Student: The target is a YozE SAM-like domain-containing protein from Bacillaceae: MKLNRSGKTSKEFFVSYLKLVMNTQKCSLEVAKEITFDRIFEGQPHCFGKEVYDNFLSAYEEMKESD

The starting antibody Fv, numbered sequentially along each chain, is: VH: QVQLVQSGAEVKKPGSSVKVSCKASGGSFTYDVISWVRQAPGQGLEWMGWIIPGDGLANYAQKFQGRVIITADESSNTAYMELNSLKSEDTAVYYCAKYELRPSSGRGRSLTIISDIWGQGTMVTVSS VL: DIVLTQTPLSLPVSLGDQASISCRSSQSLLSSYGSTYLHWYLQKPGQSPKLLIYKVSNRASGVPDRFSGSGSGTDFTLKISRVEAEDLGVYFCSQETGAFTETFGAGTKLELK

Here is the predicted structure of the unmutated complex.
């Protein structure tokens, strides 16, 4: 699997993607996090490097705090 | 049913810019994904990028990074694709499409992203 | 980059024939969870593309059962059991394995002999 990591998988991107998943799938943030992790990372947190995964976790934490 | 209606054909000179619009009707597209794909005459399809209109965040194909700007206006349900520094090889039909996210079964939970609804296309001709 | 290679590029048929179109990926599209994000589109003359098959073998809404998709890993096939006039056009395979980018095959033109 190939993924363009340069600047395109920002924290802001993951915030938007998590919202998209929650709204289209009518699910909680926790379920959206699981769906996103499964789809993008497929159980391998660092498959696109640590920075991309850290951006994903930061997006989740930002949305969790906004609850 | 949601429909995507694009702006009309354009004739441009090399070095100029073009901005194609894509208006959604029959519902809000705030939490949709709008992609842009082009097709040069007699050629295959080429993905350019996508946007999630509600947050205004776009993703671009590497080939177009720095030349393409994809934006959206929620108040008018319209997405835009602007391509700068036009060259003759940019002559193509430009399509917008709305992604549909479908859940899939199996190990783990995942989503399939498909281009379900397409605009009618906008011909952009770049000639001197 | 994942490259999709379609064969043949042109497929002349008679109405009623069975047709078979191949799509080969430069790398495996099998995910660790077993999903394969390989899709098929039909573009009829003068029209925008229309989804036919998603995730290898799932027919889109309104697509007749004479269309079937199969394959795994790097090799995928679209079959039409009995070609009808409305099936003529260009068929594209596509993949969105990374979820951030999409690539397309060059297309296969299904046309009358």
């Amino acid at each position: 699997m190939k993924l363009n990591r340069s600047g395109k998988t920002s924290k802001e991107f993951f915030v938007s993607y998590l919202k998209l998943v929650m709204n289209t799938q009518k699910c909680s943030l926790e379920v959206a996090k699981e769906i996103t992790f499964d789809r993008i990372f497929e159980g391998q947190p660092h498959c696109f490097g640590k920075e991309v995964y850290d951006n994903f976790l930061s997006a989740y934490e930002e949305m969790k705090e906004s609850d | 049913q949601v429909q995507l209606v694009q702006s009309g054909a354009e004739v441009k000179k090399p070095g100029s810019s073009v901005k194609v619009s894509c208006k959604a009707s029959g519902g809000s597209f705030t939490y949709d994904v709008i992609s842009w794909v082009r097709q040069a005459p007699g050629q295959g399809l080429e993905w350019m990028g996508w946007i999630i209109p509600g947050d205004g965040l776009a993703n671009y194909a590497q080939k177009f990074q720095g030349r393409v700007i994809i934006t959206a206006d929620e108040s008018s349900n319209t997405a835009y694709m602007e391509l700068n520094s036009l060259k003759s090889e940019d002559t193509a039909v430009y399509y917008c499409a709305k992604y549909e996210l479908r859940p899939s079964s199996g190990r783990g939970r995942s989503l399939t992203i498909i281009s379900d609804i397409w605009g009618q296309g906008t011909m952009v001709t770049v000639s001197s | 980059d994942i490259v999709l290679t379609q064969t043949p590029l042109s497929l002349p048929v008679s109405l009623g024939d069975q047709a078979s179109i191949s799509c080969r990926s430069s790398q495996s599209l099998l995910s660790s969870y077993g999903s394969t994000y390989l899709h098929w589109y039909l573009q009829k003359p003068g029209q925008s593309p229309k989804l036919l098959i998603y995730k290898v073998s799932n027919r889109a809404s309104g697509v007749p059962d004479r269309f079937s998709g199969s394959g795994s890993g790097t090799d995928f096939t679209l079959k039409i059991s009995r070609v009808e006039a409305e099936d003529l056009g260009v068929y594209f395979c596509s993949q969105e394995t990374g979820a951030f980018t999409e690539t397309f095959g060059a297309g296969t033109k299904l046309e009358l002999k």

Where does it sit?

Tutor: Mainly against helices carrying target F13, Y17, L20, I35 and R39, and a loop carrying E42. Residues labelled heavy or light are the antibody's; the rest are the target's. All structures and binding outcomes here are computed, not measured.

Student: What does heavy Y31W with light G98Q do?

Tutor: It is predicted to weaken binding. Heavy Y31 in CDR-H1 rests against N23, while light G98 in CDR-L3 skims M1, L3 and R39. Both substitutions add bulk, possibly too much, but the mutant has no reliable pose to inspect.

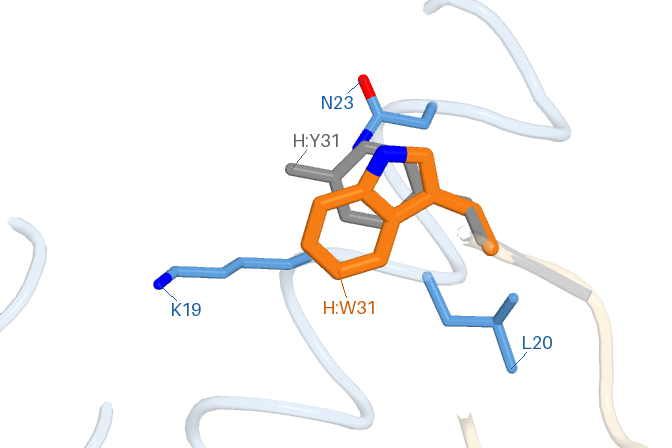
Heavy Y31W overlaid on the parent's pose near K19, L20 and N23, with the old side chain gray, the new orange and target residues blue. Each close-up shows one of several predicted models, with close polar atoms joined by dashes; only those that persist from model to model count as bonds in the text.

Student: And heavy D55G with light Y37N?

Tutor: Predicted binding is reduced. Heavy D55 in CDR-H2 forms a salt bridge with K19, and light Y37 in CDR-L1 lies against R39. Glycine removes the charge and asparagine the ring; either could matter, since the mutant's placement is uncertain.

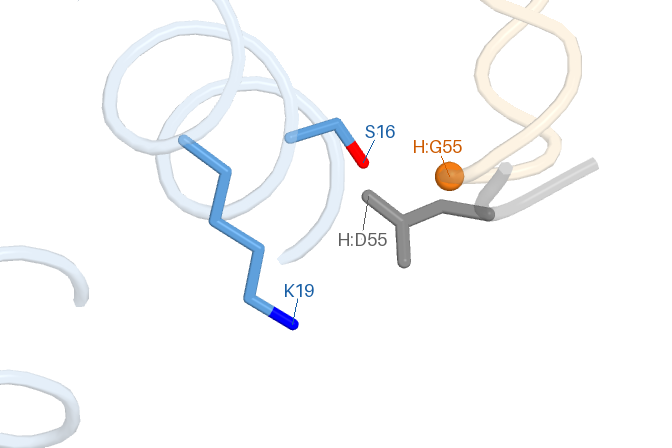
Heavy D55G overlaid on the parent's pose beside S16 and K19.

Student: What about light S31G/Y33F/F100A?

Tutor: The calculation disfavors it. In CDR-L1, light S31 and Y33 hydrogen-bond to E42 and D38 respectively. Light F100 in CDR-L3 nestles among L3, T9, F13, F14 and I40. No dependable pose emerges, plausibly because the hydroxyls and the hydrophobic ring go together.

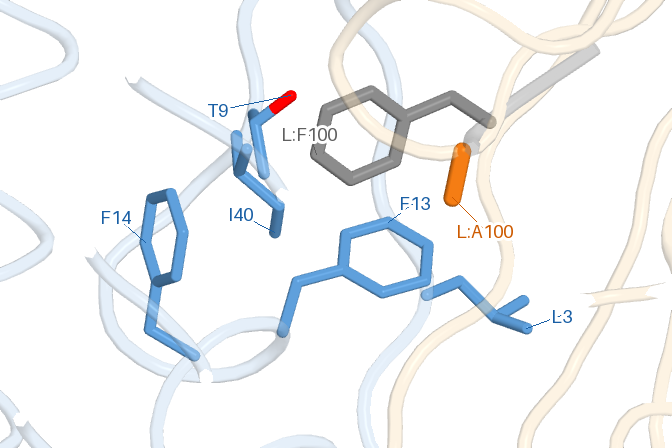
Light F100A with L3, T9, F13, F14 and I40.

Student: How does heavy L101Q/L111Y fare?

Tutor: It is predicted to destabilize the complex. Both leucines belong to CDR-H3: heavy L101 touches L20, and heavy L111 meets V21, Q25 and I35 while its backbone bonds to R39. Polar glutamine or bulky tyrosine may suit this largely nonpolar surface poorly, though the new geometry is unresolved.

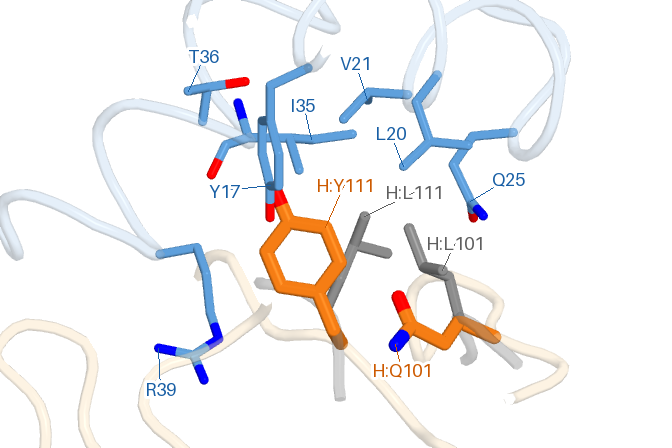
Heavy L101Q/L111Y overlaid on the parent's pose around L20, V21, Q25, I35 and R39.

Student: And light S32R/E96M/A99E?

Tutor: Predicted binding falls sharply. Light S32 in CDR-L1 hydrogen-bonds to E42; in CDR-L3, light E96 forms a salt bridge with R39 and light A99 leans on it. Methionine cannot keep that bridge, a possible cause, but the mutant cannot be placed with confidence.

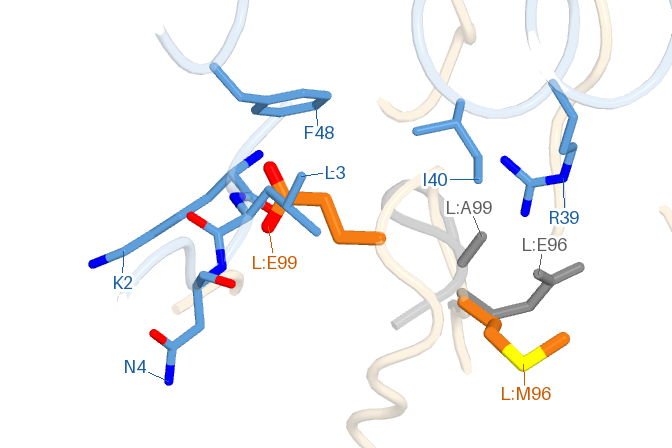
Light E96M/A99E overlaid on the parent's pose near L3, R39 and I40.

Student: What about heavy W50F/D55T with light S32R?

Tutor: This is favored by the calculation and becomes the parent. In CDR-H2, heavy F50 gives up the tryptophan's contact with F13, and heavy T55 trades the K19 salt bridge for hydrogen bonding and packing with S16. Light R32 keeps its bonds to E42 and adds packing against that acidic residue and Q44.

Elsewhere, heavy L101 gains a backbone bond to Q25, and light F100 shifts from L3, T9 and F14 toward Y17 and L20. No single substitution can take the credit, but the K19 bridge appears dispensable.

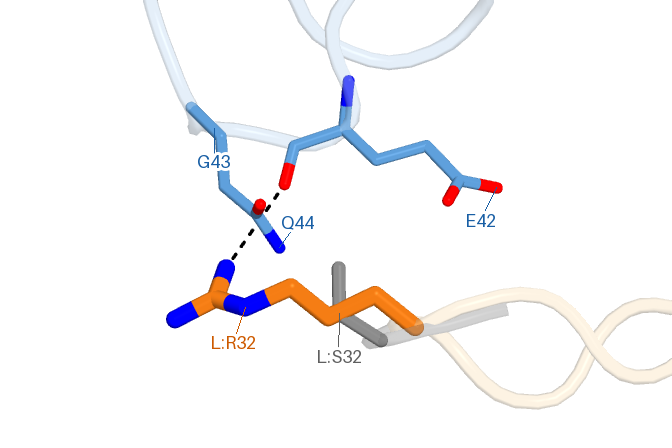
Light S32R beside E42, G43 and Q44.

Student: And heavy L101W with light E96S?

Tutor: The pair is predicted to impair binding severely, leaving no trustworthy pose. Tryptophan may crowd the spot where heavy L101 meets L20 and Q25, while serine lacks the charge that pairs light E96 with R39.

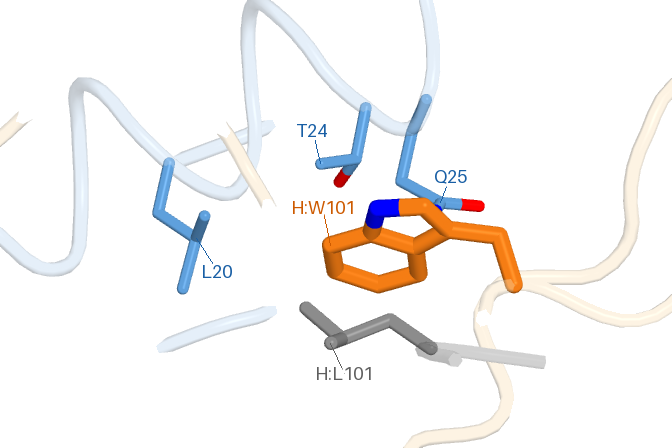
Heavy L101W overlaid on the parent's pose near L20, T24 and Q25.

Student: What does light Y33L/T97S do?

Tutor: Predicted binding is essentially unchanged, so the parent stays. Light L33 covers D38 and E42 as tyrosine does, and light S97 in CDR-L3 preserves the backbone bond to R39, although light R32 loses its bond to the E42 backbone. An aromatic ring seems optional at light 33.

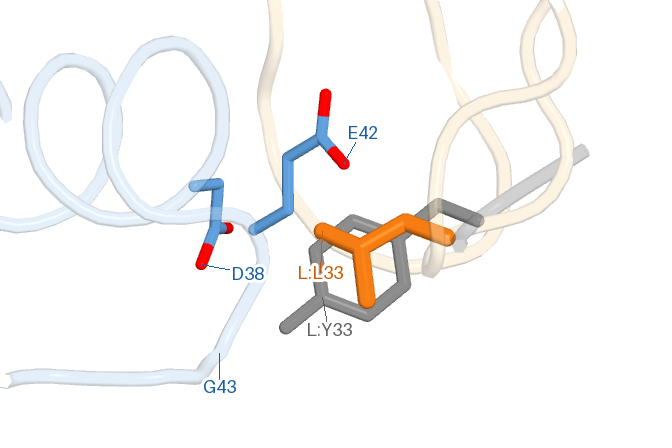
Light Y33L beside D38, E42 and G43.

Student: How about heavy Y31N with light A99L?

Tutor: Predicted binding is improved, and both carry forward. Heavy N31 keeps the packing on N23 and adds a hydrogen bond, as suits a pair of amides. Light A99 only brushes Y17 and R39, whereas leucine reaches T9, F13 and I40, a mostly hydrophobic patch.

Light G98 also gains a backbone bond to Y17, while light T97 loses its bond to R39 and heavy L57 its packing on S16. Either substitution could supply the benefit.

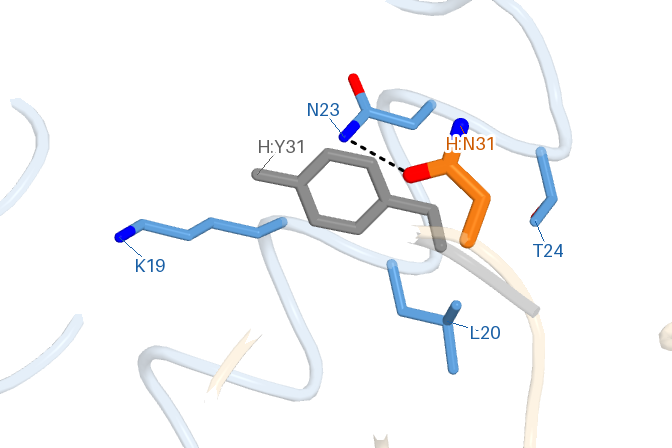
Heavy Y31N among K19, L20, N23 and T24.

Student: And heavy V33K/R109K with light F100I?

Tutor: It is strongly disfavored by the calculation, with no settled pose. Heavy V33 in CDR-H1 touches L20, probably a poor neighbor for lysine's charge. Heavy R109 in CDR-H3 pairs with E34 and packs against I35; light F100 contacts F13, Y17 and L20. Their replacements keep charge and hydrophobicity respectively, but change shape.

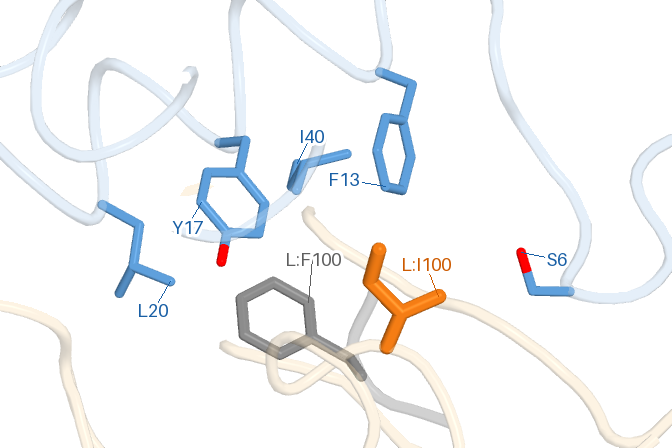
Light F100I near F13, Y17, L20 and I40.

Student: What about heavy I52L with light G98Q?

Tutor: A large loss of binding is predicted. Heavy I52 in CDR-H2 only grazes S16, and light G98 bonds to Y17 through its backbone. The mutant's pose is uncertain, but both mutants with light G98Q lose ground, so that loop may need glycine's small size or flexibility.

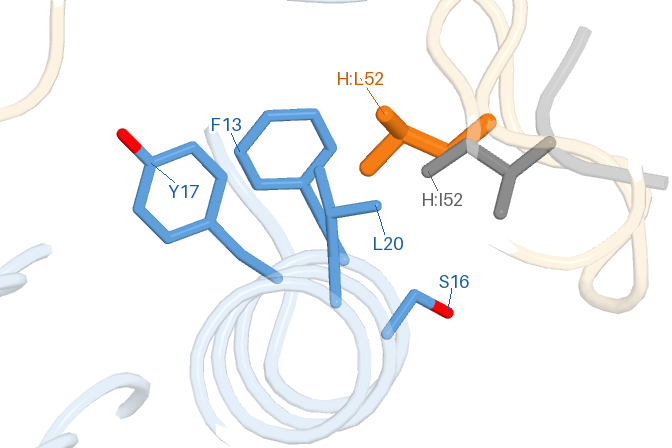
Heavy I52L near F13, S16, Y17 and L20.

Student: And heavy L101F with light R32S?

Tutor: Together they are predicted to weaken binding. Heavy F101 still touches L20 but loses the backbone bond to Q25. Light S32 still bonds to E42, yet gives up arginine's packing there and its contacts with Q44. Light Y33 swaps a bond to the G43 backbone for one to D38. Either side could account for the decline.

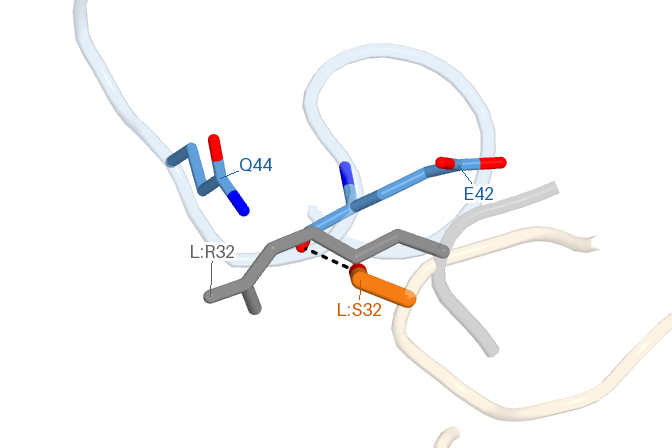
Light R32S beside E42 and Q44.

Student: How does heavy L101I/L111E do?

Tutor: It is predicted to destabilize the complex greatly. Heavy I101 keeps L20 but loses the Q25 bond. Heavy E111 leaves Q25 and I35, packs against Y17 and R39, and hydrogen-bonds to Y17, while light T97 regains its R39 bond. The new bonds may not repay the cost of tucking a charge into leucine's place.

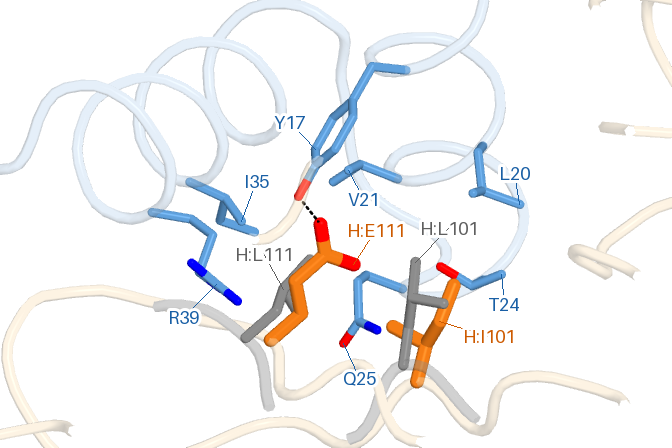
Heavy L101I/L111E among Y17, L20, Q25, I35 and R39.

Student: What about heavy L111Y with light Y33W/F100S?

Tutor: Predicted binding is much reduced. Larger rings replace heavy L111 against Q25 and I35, and light Y33 against D38 and E42. Serine removes light F100's hydrophobic cover of F13, Y17 and L20. Without a credible pose, crowding and lost packing remain guesses.

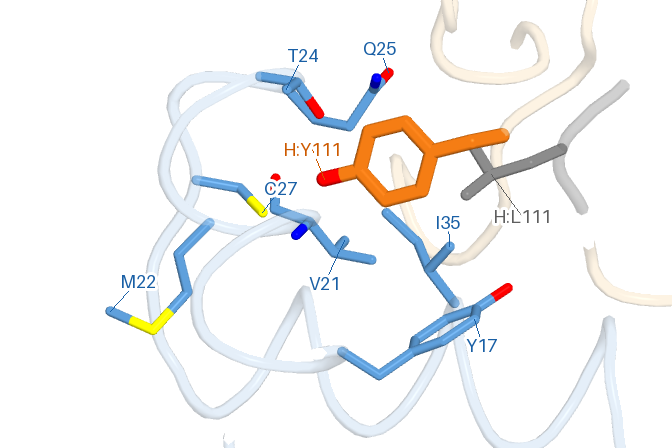
Heavy L111Y overlaid on the parent's pose near Y17, V21, Q25 and I35.

Student: And heavy G108Y with light Y37I/T97I?

Tutor: The calculation disfavors it heavily. Heavy 108 in CDR-H3 hardly reaches D38 before or after, and the same holds for light 97 and R39. Light I37 loses most of tyrosine's contact with R39, suggesting the ring matters, while heavy L111 gains V21. These modest changes don't fully explain so large a drop.

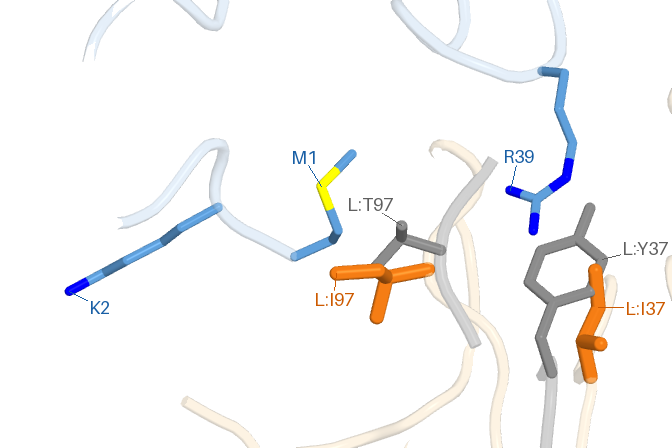
Light Y37I/T97I near M1, K2 and R39.

Student: What does heavy P103L with light F100L do?

Tutor: It is predicted to strengthen binding and becomes the parent. In CDR-H3, heavy P103 scarcely touches Q25, whereas leucine finds a hydrophobic partner in I35. Light L100 keeps Y17 but releases F13 and L20. Heavy L57 regains S16, and heavy L111 packs against R39 as heavy S110 stops doing so. The I35 contact may drive the gain, but neither substitution appears alone.

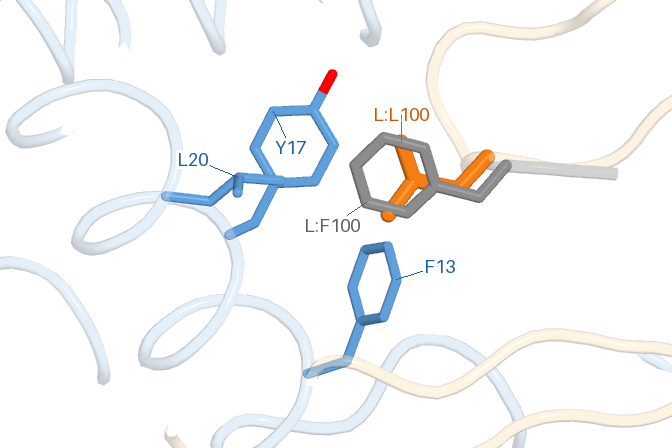
Light F100L beside F13, Y17 and L20.

Student: Which design is best overall?

Tutor: That one, carrying heavy Y31N/W50F/D55T/P103L and light S32R/A99L/F100L. Its predicted binding is far better than the starting design's, and its interface is modelled with confidence.

Its sequence is: VH: QVQLVQSGAEVKKPGSSVKVSCKASGGSFTNDVISWVRQAPGQGLEWMGFIIPGTGLANYAQKFQGRVIITADESSNTAYMELNSLKSEDTAVYYCAKYELRLSSGRGRSLTIISDIWGQGTMVTVSS VL: DIVLTQTPLSLPVSLGDQASISCRSSQSLLSRYGSTYLHWYLQKPGQSPKLLIYKVSNRASGVPDRFSGSGSGTDFTLKISRVEAEDLGVYFCSQETGLLTETFGAGTKLELK

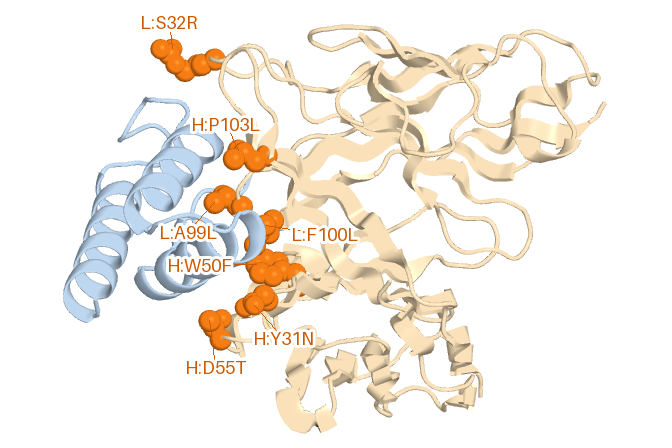
The final complex, with the target pale blue, the antibody pale orange and side chains differing from the start as orange spheres.

Student: So what does this target want from a binder?

Tutor: The predictions favor leucines over its nonpolar surface: heavy 101 at L20, heavy 103 and 111 at I35, light 99 at F13 and I40, and light 100 at Y17. Around R39, they favor an acid at light 96 and tyrosine at light 37. At the polar edges, they favor small hydrogen-bonding side chains, heavy N31 for N23 and heavy T55 for S16, with light R32 reaching E42 and Q44.

They disfavor mutants that put charge at heavy 33 or 111, replace leucine at heavy 101 or 111, enlarge light G98, neutralize light E96 or shrink light 100 to alanine or serine. Since substitutions always come in groups, each preference is an inference.